Editing a nanobody against a bacterial DUF2442 domain-containing protein

The surface that this nanobody covered on its target, a bacterial DUF2442 domain-containing protein, was made mostly of loops and neighbouring strands. It combined acidic side chains and an accessible phenylalanine with a largely nonpolar patch around a tryptophan and a proline. All structures and outcomes here were predicted by computation, and none was tested in the lab.

Target sequence: MYKIVKVEALDGYRLRVIFDDGVAGIVDLSERLFGPVFEPLKDPAYFRQVGIDEFGAVCWPNGADLAPDALHTRLRNQTTAAA

Starting nanobody: QVQLVETGGGLVQPGGSLRLSCTASGFTVGDANMNWVRQAPGKGLEWLSGISGSSGSTYYADSVKGRFTISRDNAKNTLYLQMNSLQPDDTAVYFCAKRKRFGRKRLSPLKALEYWGQGTQVTVSS

Numbering runs sequentially along each chain, without an antibody scheme. At the start, the binder's Asn33, Asn35, Trp47, Ser52 and Tyr59 gathered around target Phe55. Serines in the binder's CDR2 loop hydrogen-bonded to target Asp65, while CDR3 supplied a salt bridge to target Glu54 and an aromatic ring against the nonpolar patch. Each candidate was compared with the baseline, meaning the best design up to that point, and its edits were carried forward only if it ranked better.

The first candidate changed Ser52 to Asn in CDR2, where the serine lay against target Phe55 and hydrogen-bonded to target Asp65. It ranked worse than the starting design. No reliable binding arrangement emerged, so it is only a guess that the longer amide fitted poorly in the loop as it then stood.

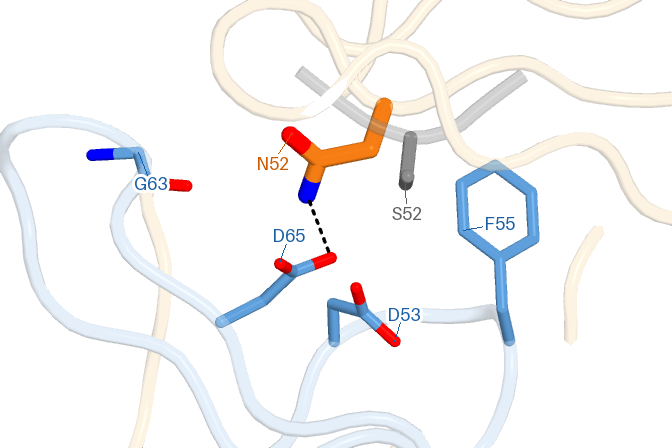
Binder Ser52 to Asn, with the old side chain in gray, the new one in orange, and target Asp53, Phe55, Gly63 and Asp65 in blue. Here and below, any dashes link polar atoms that lie close in one sampled model; the text goes by what most predictions agree on, which may be fewer bonds.

Tyr59 to Met replaced a CDR2 ring that rested on target Met1 and Phe55. This candidate also ranked worse, and its position on the target was uncertain. A flexible methionine may have been a poor substitute for a broad, rigid aromatic face.

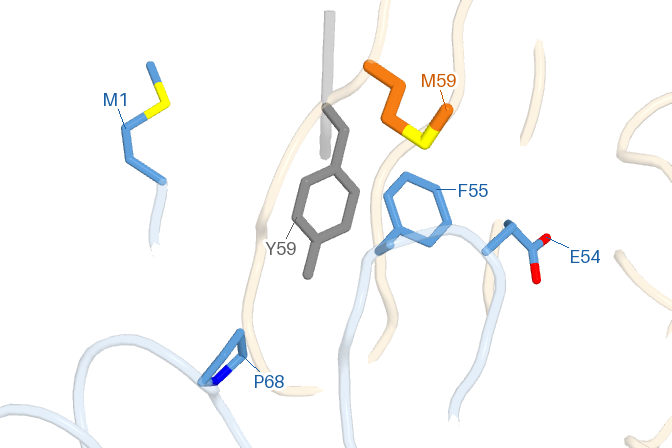
Binder Tyr59 to Met, with target Met1, Glu54, Phe55 and Pro68.

In CDR3, Phe102 to Trp enlarged the ring covering target Gly51, Cys59, Trp60 and Pro61. The ranking hardly moved, so phenylalanine stayed. Tryptophan covered much the same patch, touching target Asp53 in place of Gly51. Binder Ser54 gained hydrogen bonds to target Asp65, while binder Gly103 lost its backbone bond to target Ile52, and these changes may have cancelled out.

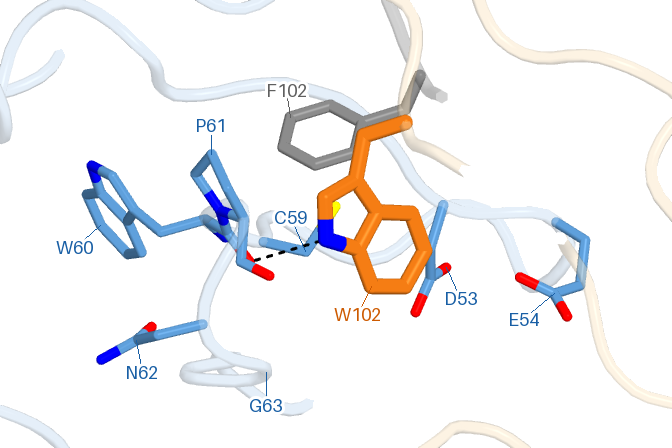
Binder Phe102 to Trp, with target residues including Asp53, Cys59, Trp60 and Pro61.

Gly53 to Ala added a methyl group at a CDR2 position that only grazed target Gly63 and Asp65. The candidate ranked better and became the baseline. Alanine sat against target Gly63 and bonded through its backbone to target Asp65, with which binder Ser54 also gained hydrogen bonds. The bonds from binder Ser52 to target Asp65 and from binder Gly103 to target Ile52 disappeared. Alanine permits fewer backbone shapes than glycine, so it may have steadied the turn around the aspartate.

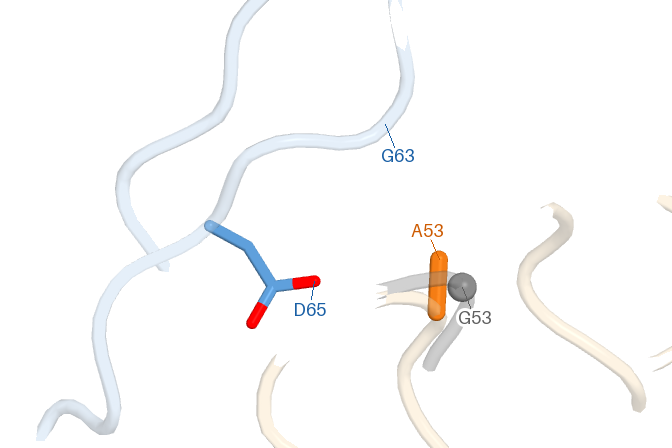
Binder Gly53 to Ala, beside target Gly63 and Asp65.

The next candidate combined Arg99 to Lys with Arg106 to Trp, both in CDR3. Arg99 formed the salt bridge to target Glu54, and Arg106 leaned on target Ile52, close to the like charge of target Lys3. The pair ranked worse, with no dependable placement. Lysine may have bridged less well, or tryptophan may have been too bulky, but the effects could not be separated.

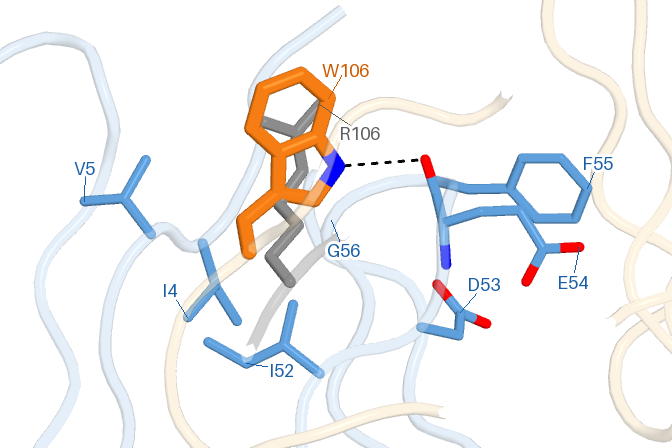
Binder Arg106 to Trp, with target residues including Ile4, Ile52, Glu54 and Gly56.

Ser108 to His altered a CDR3 residue that just brushed target Glu54. It ranked about level with the baseline and was not kept. Histidine found no lasting contact, and although some contacts shifted elsewhere, the position appeared to contribute little.

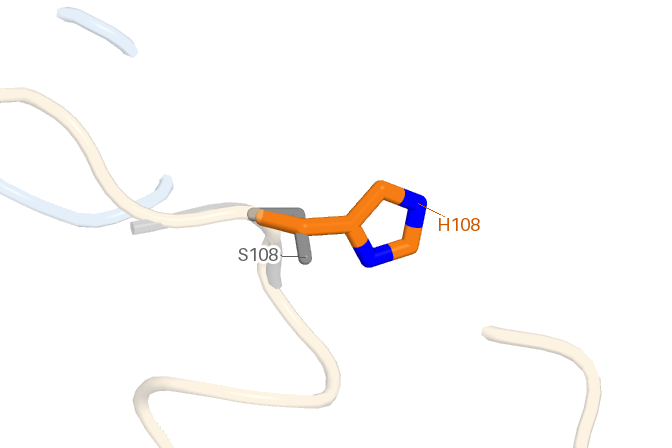
Binder Ser108 to His, with no target residue near enough to be drawn.

Arg99 to Glu reversed the charge of the binder residue paired with target Glu54. The result ranked far worse, and the complex could not be modelled with confidence. The likely cause was that an attraction had become a repulsion, in a region where target Asp53 added further negative charge.

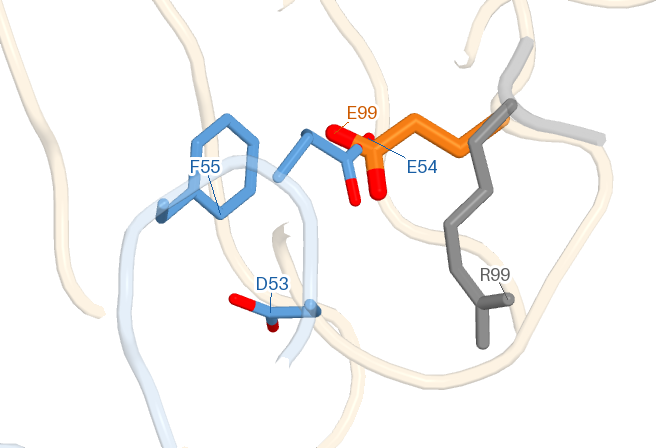
Binder Arg99 to Glu, overlaid on the earlier design's pose, with target Asp53, Glu54 and Phe55.

Ser57 to Trp in CDR2 came together with Phe102 to Asn in CDR3. The serine scarcely reached target Ala67, whereas the phenylalanine lay on target Cys59, Trp60 and Pro61. This candidate ranked far worse and had no trustworthy docking position. A small polar amide would probably cover the nonpolar patch badly, though the added bulk at binder position 57 could also have been responsible.

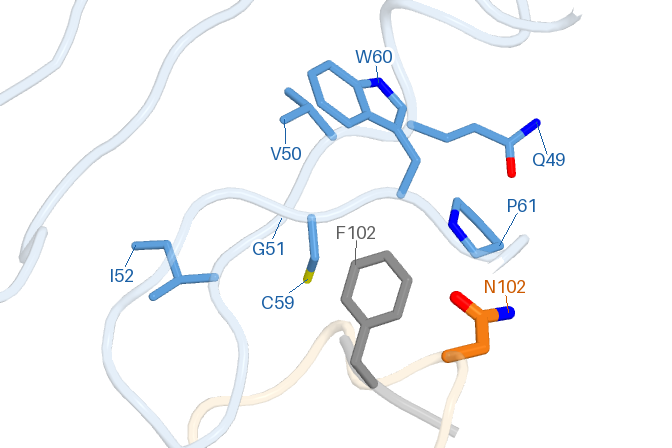
Binder Phe102 to Asn, overlaid on the earlier design's pose, with target residues including Gly51, Cys59, Trp60 and Pro61.

Ser52 to Asp changed a binder serine that by now just rested against target Phe55. It ranked far worse. There were no reliable new contacts to inspect, but a carboxylate here would lie near target Asp53 and Asp65, making charge repulsion a reasonable explanation.

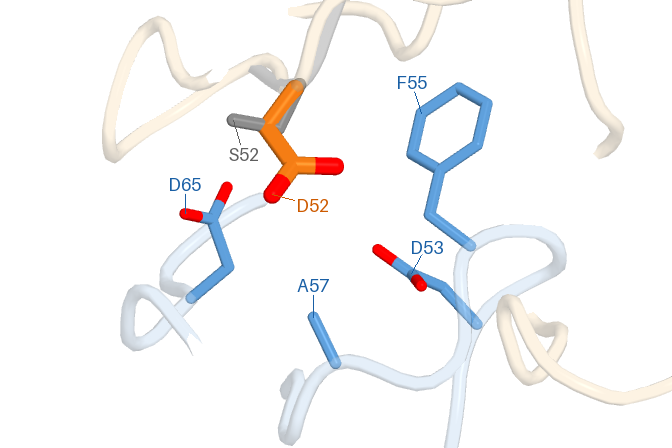
Binder Ser52 to Asp, overlaid on the earlier design's pose, with target Asp53, Phe55, Ala57 and Asp65.

Ser57 to Thr added a methyl group to the CDR2 residue that skimmed target Ala67. This ranked better, and threonine joined the baseline. Its own contact remained marginal, but binder Ser54 gained a backbone hydrogen bond to the backbone of target Gly63. The branched side chain may have helped indirectly by favouring a suitable loop shape.

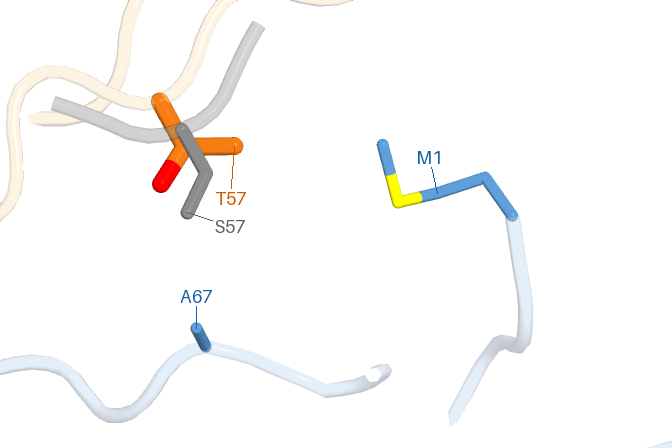
Binder Ser57 to Thr, near target Met1 and Ala67.

Asp31 to Thr in CDR1 was then paired with Phe102 to Trp. The aspartate made only glancing contact with target Asn62 and Gly63, and the phenylalanine still covered target Cys59, Trp60 and Pro61. Together they ranked better, and both were carried forward. Threonine had no persistent contact, while tryptophan extended the packing to target Gly51. Wider coverage or less negative charge facing an acidic surface could have helped. Tryptophan alone had made no clear difference on the starting design, so neither edit could be given the credit.

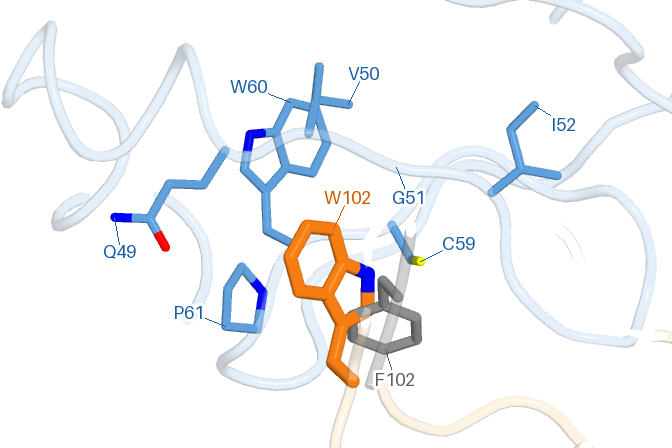
Binder Phe102 to Trp, with target residues including Gly51, Cys59, Trp60 and Pro61.

Another candidate joined Gly50 to Arg with Ser52 to Asp in CDR2. The glycine had been at the fringe of target Phe55, and the serine directly against it. The combination ranked far worse and gave no convincing complex. Aspartate had already fared badly alone, and the nearby arginine did not rescue it, perhaps adding crowding of its own.

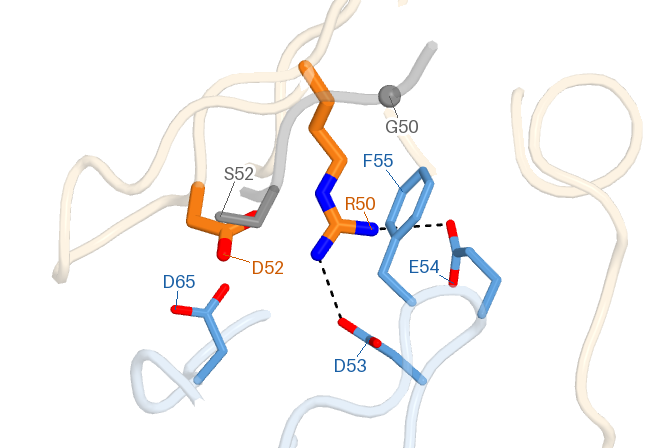
Binder Gly50 to Arg and Ser52 to Asp, with target Asp53, Glu54, Phe55 and Asp65.

Ser54 to Gly removed a CDR2 side chain that hydrogen-bonded to the backbone of target Gly63 and to both backbone and side chain of target Asp65. The serine's own backbone also bonded to that aspartate. The candidate ranked worse. Glycine still reached both target residues through its backbone, but the hydroxyl's bonds were gone, as was the bond from binder Ala53 to target Asp65. The serine had probably both gripped the target and organised the turn.

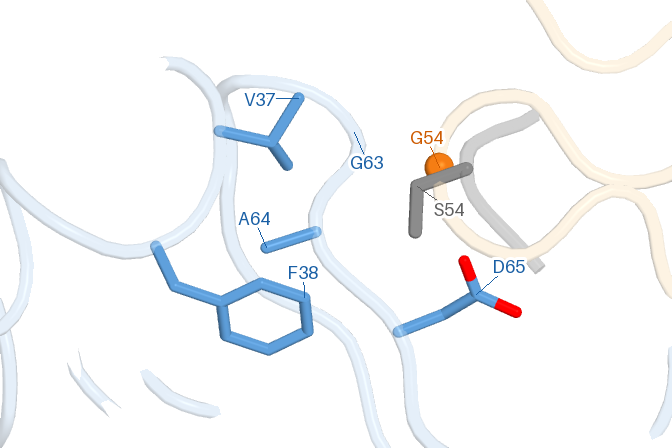
Binder Ser54 to Gly, with target Val37, Phe38, Gly63, Ala64 and Asp65.

Ser54 to Leu put a larger, nonpolar group in place of the same hydroxyl facing target Gly63 and Asp65. This one ranked far worse. Leucine reached target Val37 and Phe38 and kept a backbone bond to target Asp65, but binder Asn35 lost its bond to target Glu54 and binder Trp102 lost contact with target Gly51. The new packing apparently could not repay the missing hydrogen bonds, and the bulk may have shifted the binder.

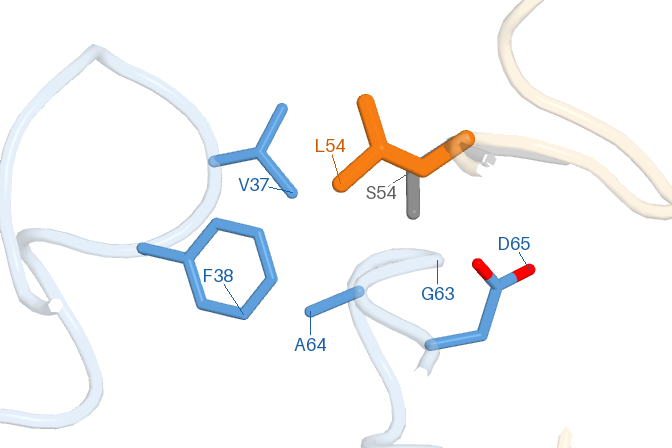
Binder Ser54 to Leu, with target Val37, Phe38, Gly63, Ala64 and Asp65.

Ile51 to Tyr changed a CDR2 residue with only a faint contact to target Phe55. The ranking was essentially unchanged, and isoleucine was retained. Tyrosine engaged the target just as little, while binder Ser52 lost its packing against target Phe55. This side chain probably pointed mostly away from the interface.

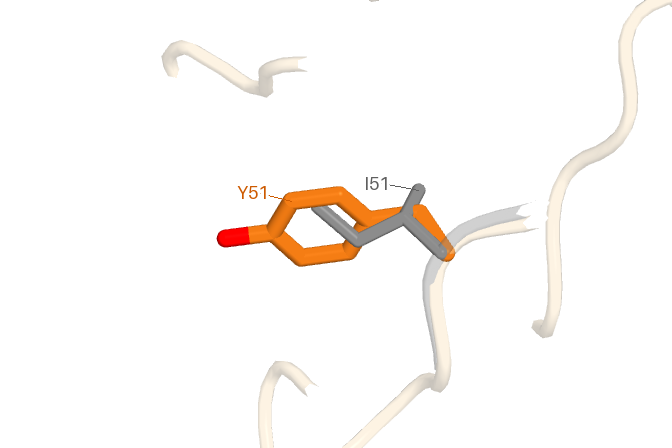
Binder Ile51 to Tyr, with no target residue close enough to appear.

Trp102 to Tyr exchanged the binder ring lying over target Gly51, Cys59, Trp60 and Pro61. It ranked about the same, leaving tryptophan in the baseline. Tyrosine preserved that packing and added hydrogen bonds to the backbone of target Gln49 and Gly51, and binder Arg104 bonded to the backbone of target Arg48. The additions brought no clear benefit, possibly because polar groups must give up bonds to water to form them.

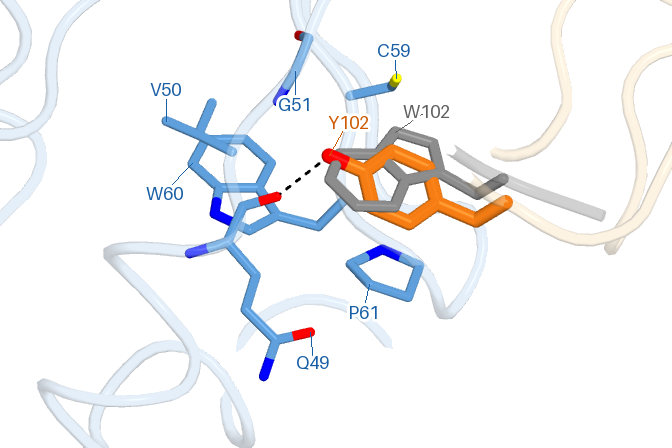
Binder Trp102 to Tyr, with target Gln49, Val50, Gly51, Cys59, Trp60 and Pro61.

Ser54 to Glu introduced a long acidic side chain where the binder's hydroxyl bonded to target Gly63 and Asp65. The candidate ranked worse. Glutamate touched target Val37 and Phe38 and made backbone bonds to target Gly63 and Asp65, but did not replace the hydroxyl's bonds. That loss was shared with glycine and leucine, which made it a likelier common cause than charge.

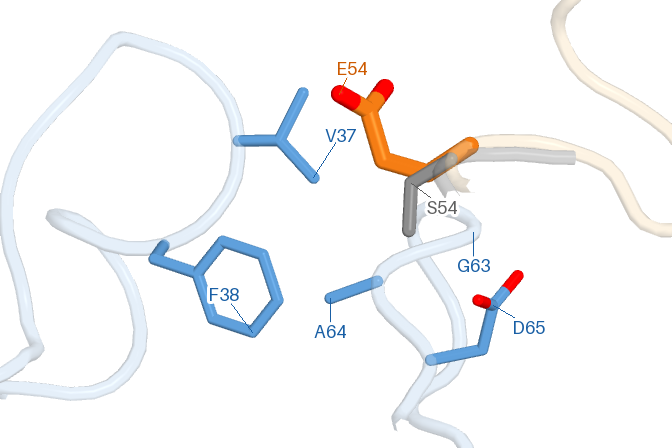
Binder Ser54 to Glu, with target Val37, Phe38, Gly63, Ala64 and Asp65.

Ser52 to Asn was tried on the current baseline, where the binder's serine contacted target Phe55. This time it ranked better and was kept. Asparagine hydrogen-bonded to target Asp53 and lay against target Asp65, and binder Pro109 came into contact with target Phe55. Binder Asn33 lost its packing against target Glu54, and binder Asn35 lost its contacts with target Glu54 and Phe55. The same edit had ranked worse at the start, when serine still had a bond to target Asp65 to lose. The intervening edits may have freed the position to take a new partner.

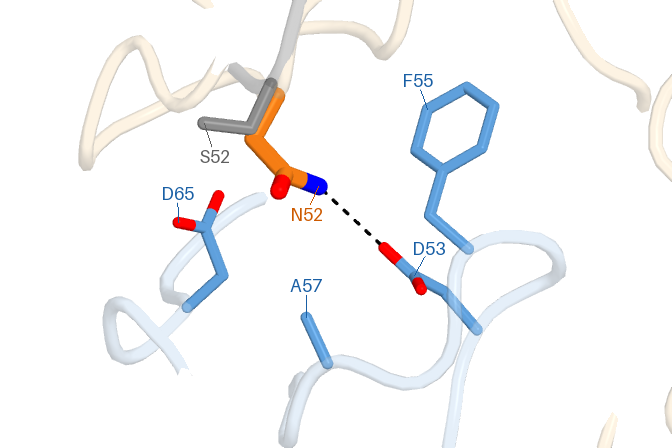
Binder Ser52 to Asn, with target Asp53, Phe55, Ala57 and Asp65.

Ser54 to Gly was next combined with Leu107 to Arg in CDR3. The serine held its hydrogen bonds to target Gly63 and Asp65, while the leucine lightly brushed target Glu54. The pair ranked far worse and could not be placed reliably. Losing the hydroxyl probably hurt again, but the arginine's share was unknown.

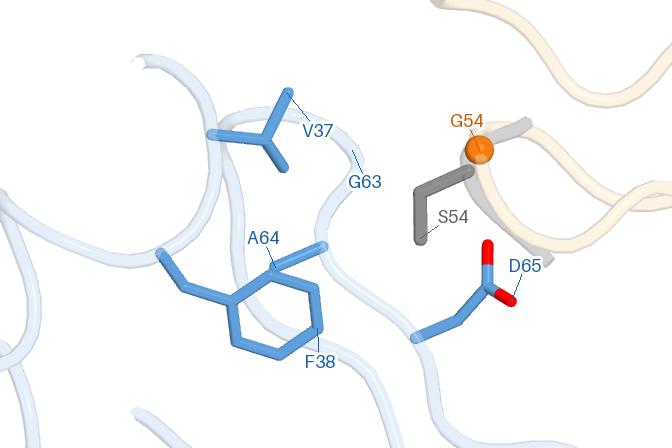
Binder Ser54 to Gly, overlaid on the earlier design's pose, with target Val37, Phe38, Gly63, Ala64 and Asp65.

The best design overall carried Asp31 to Thr, Ser52 to Asn, Gly53 to Ala, Ser57 to Thr and Phe102 to Trp. It ranked far better than the start, although its predicted interface was only moderately confident.

Final nanobody: QVQLVETGGGLVQPGGSLRLSCTASGFTVGTANMNWVRQAPGKGLEWLSGINASSGTTYYADSVKGRFTISRDNAKNTLYLQMNSLQPDDTAVYFCAKRKRWGRKRLSPLKALEYWGQGTQVTVSS

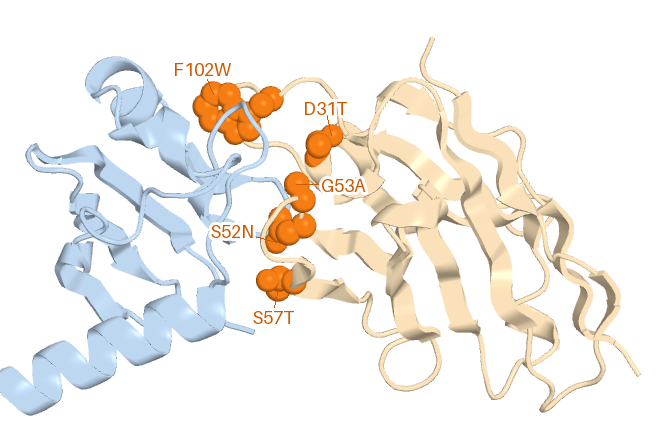
The whole final complex, with the target in pale blue, the binder in pale orange, and side chains that differ from the start as orange spheres.

For this target, the predictions favoured a compact CDR2 turn rich in hydrogen bonds to target Gly63 and Asp65, built from binder Ala53, Ser54 and Ser55. The small hydroxyl side chain at position 54 outranked every replacement tried. Threonine was preferred at binder position 57, where it ended up against target Met1 and Pro68, and asparagine at binder position 52 was preferred only once the other edits were present. The predictions also favoured keeping binder Arg99 opposite target Glu54, aromatic binder Tyr59 alongside Trp47 against target Phe55, and an aromatic ring at binder position 102 over target Cys59, Trp60 and Pro61, with little to choose between Phe, Tyr and Trp. They argued against acidic side chains at binder positions 52 and 99, and against trading the hydrogen bonds of binder Ser54 for flexibility or extra nonpolar contact.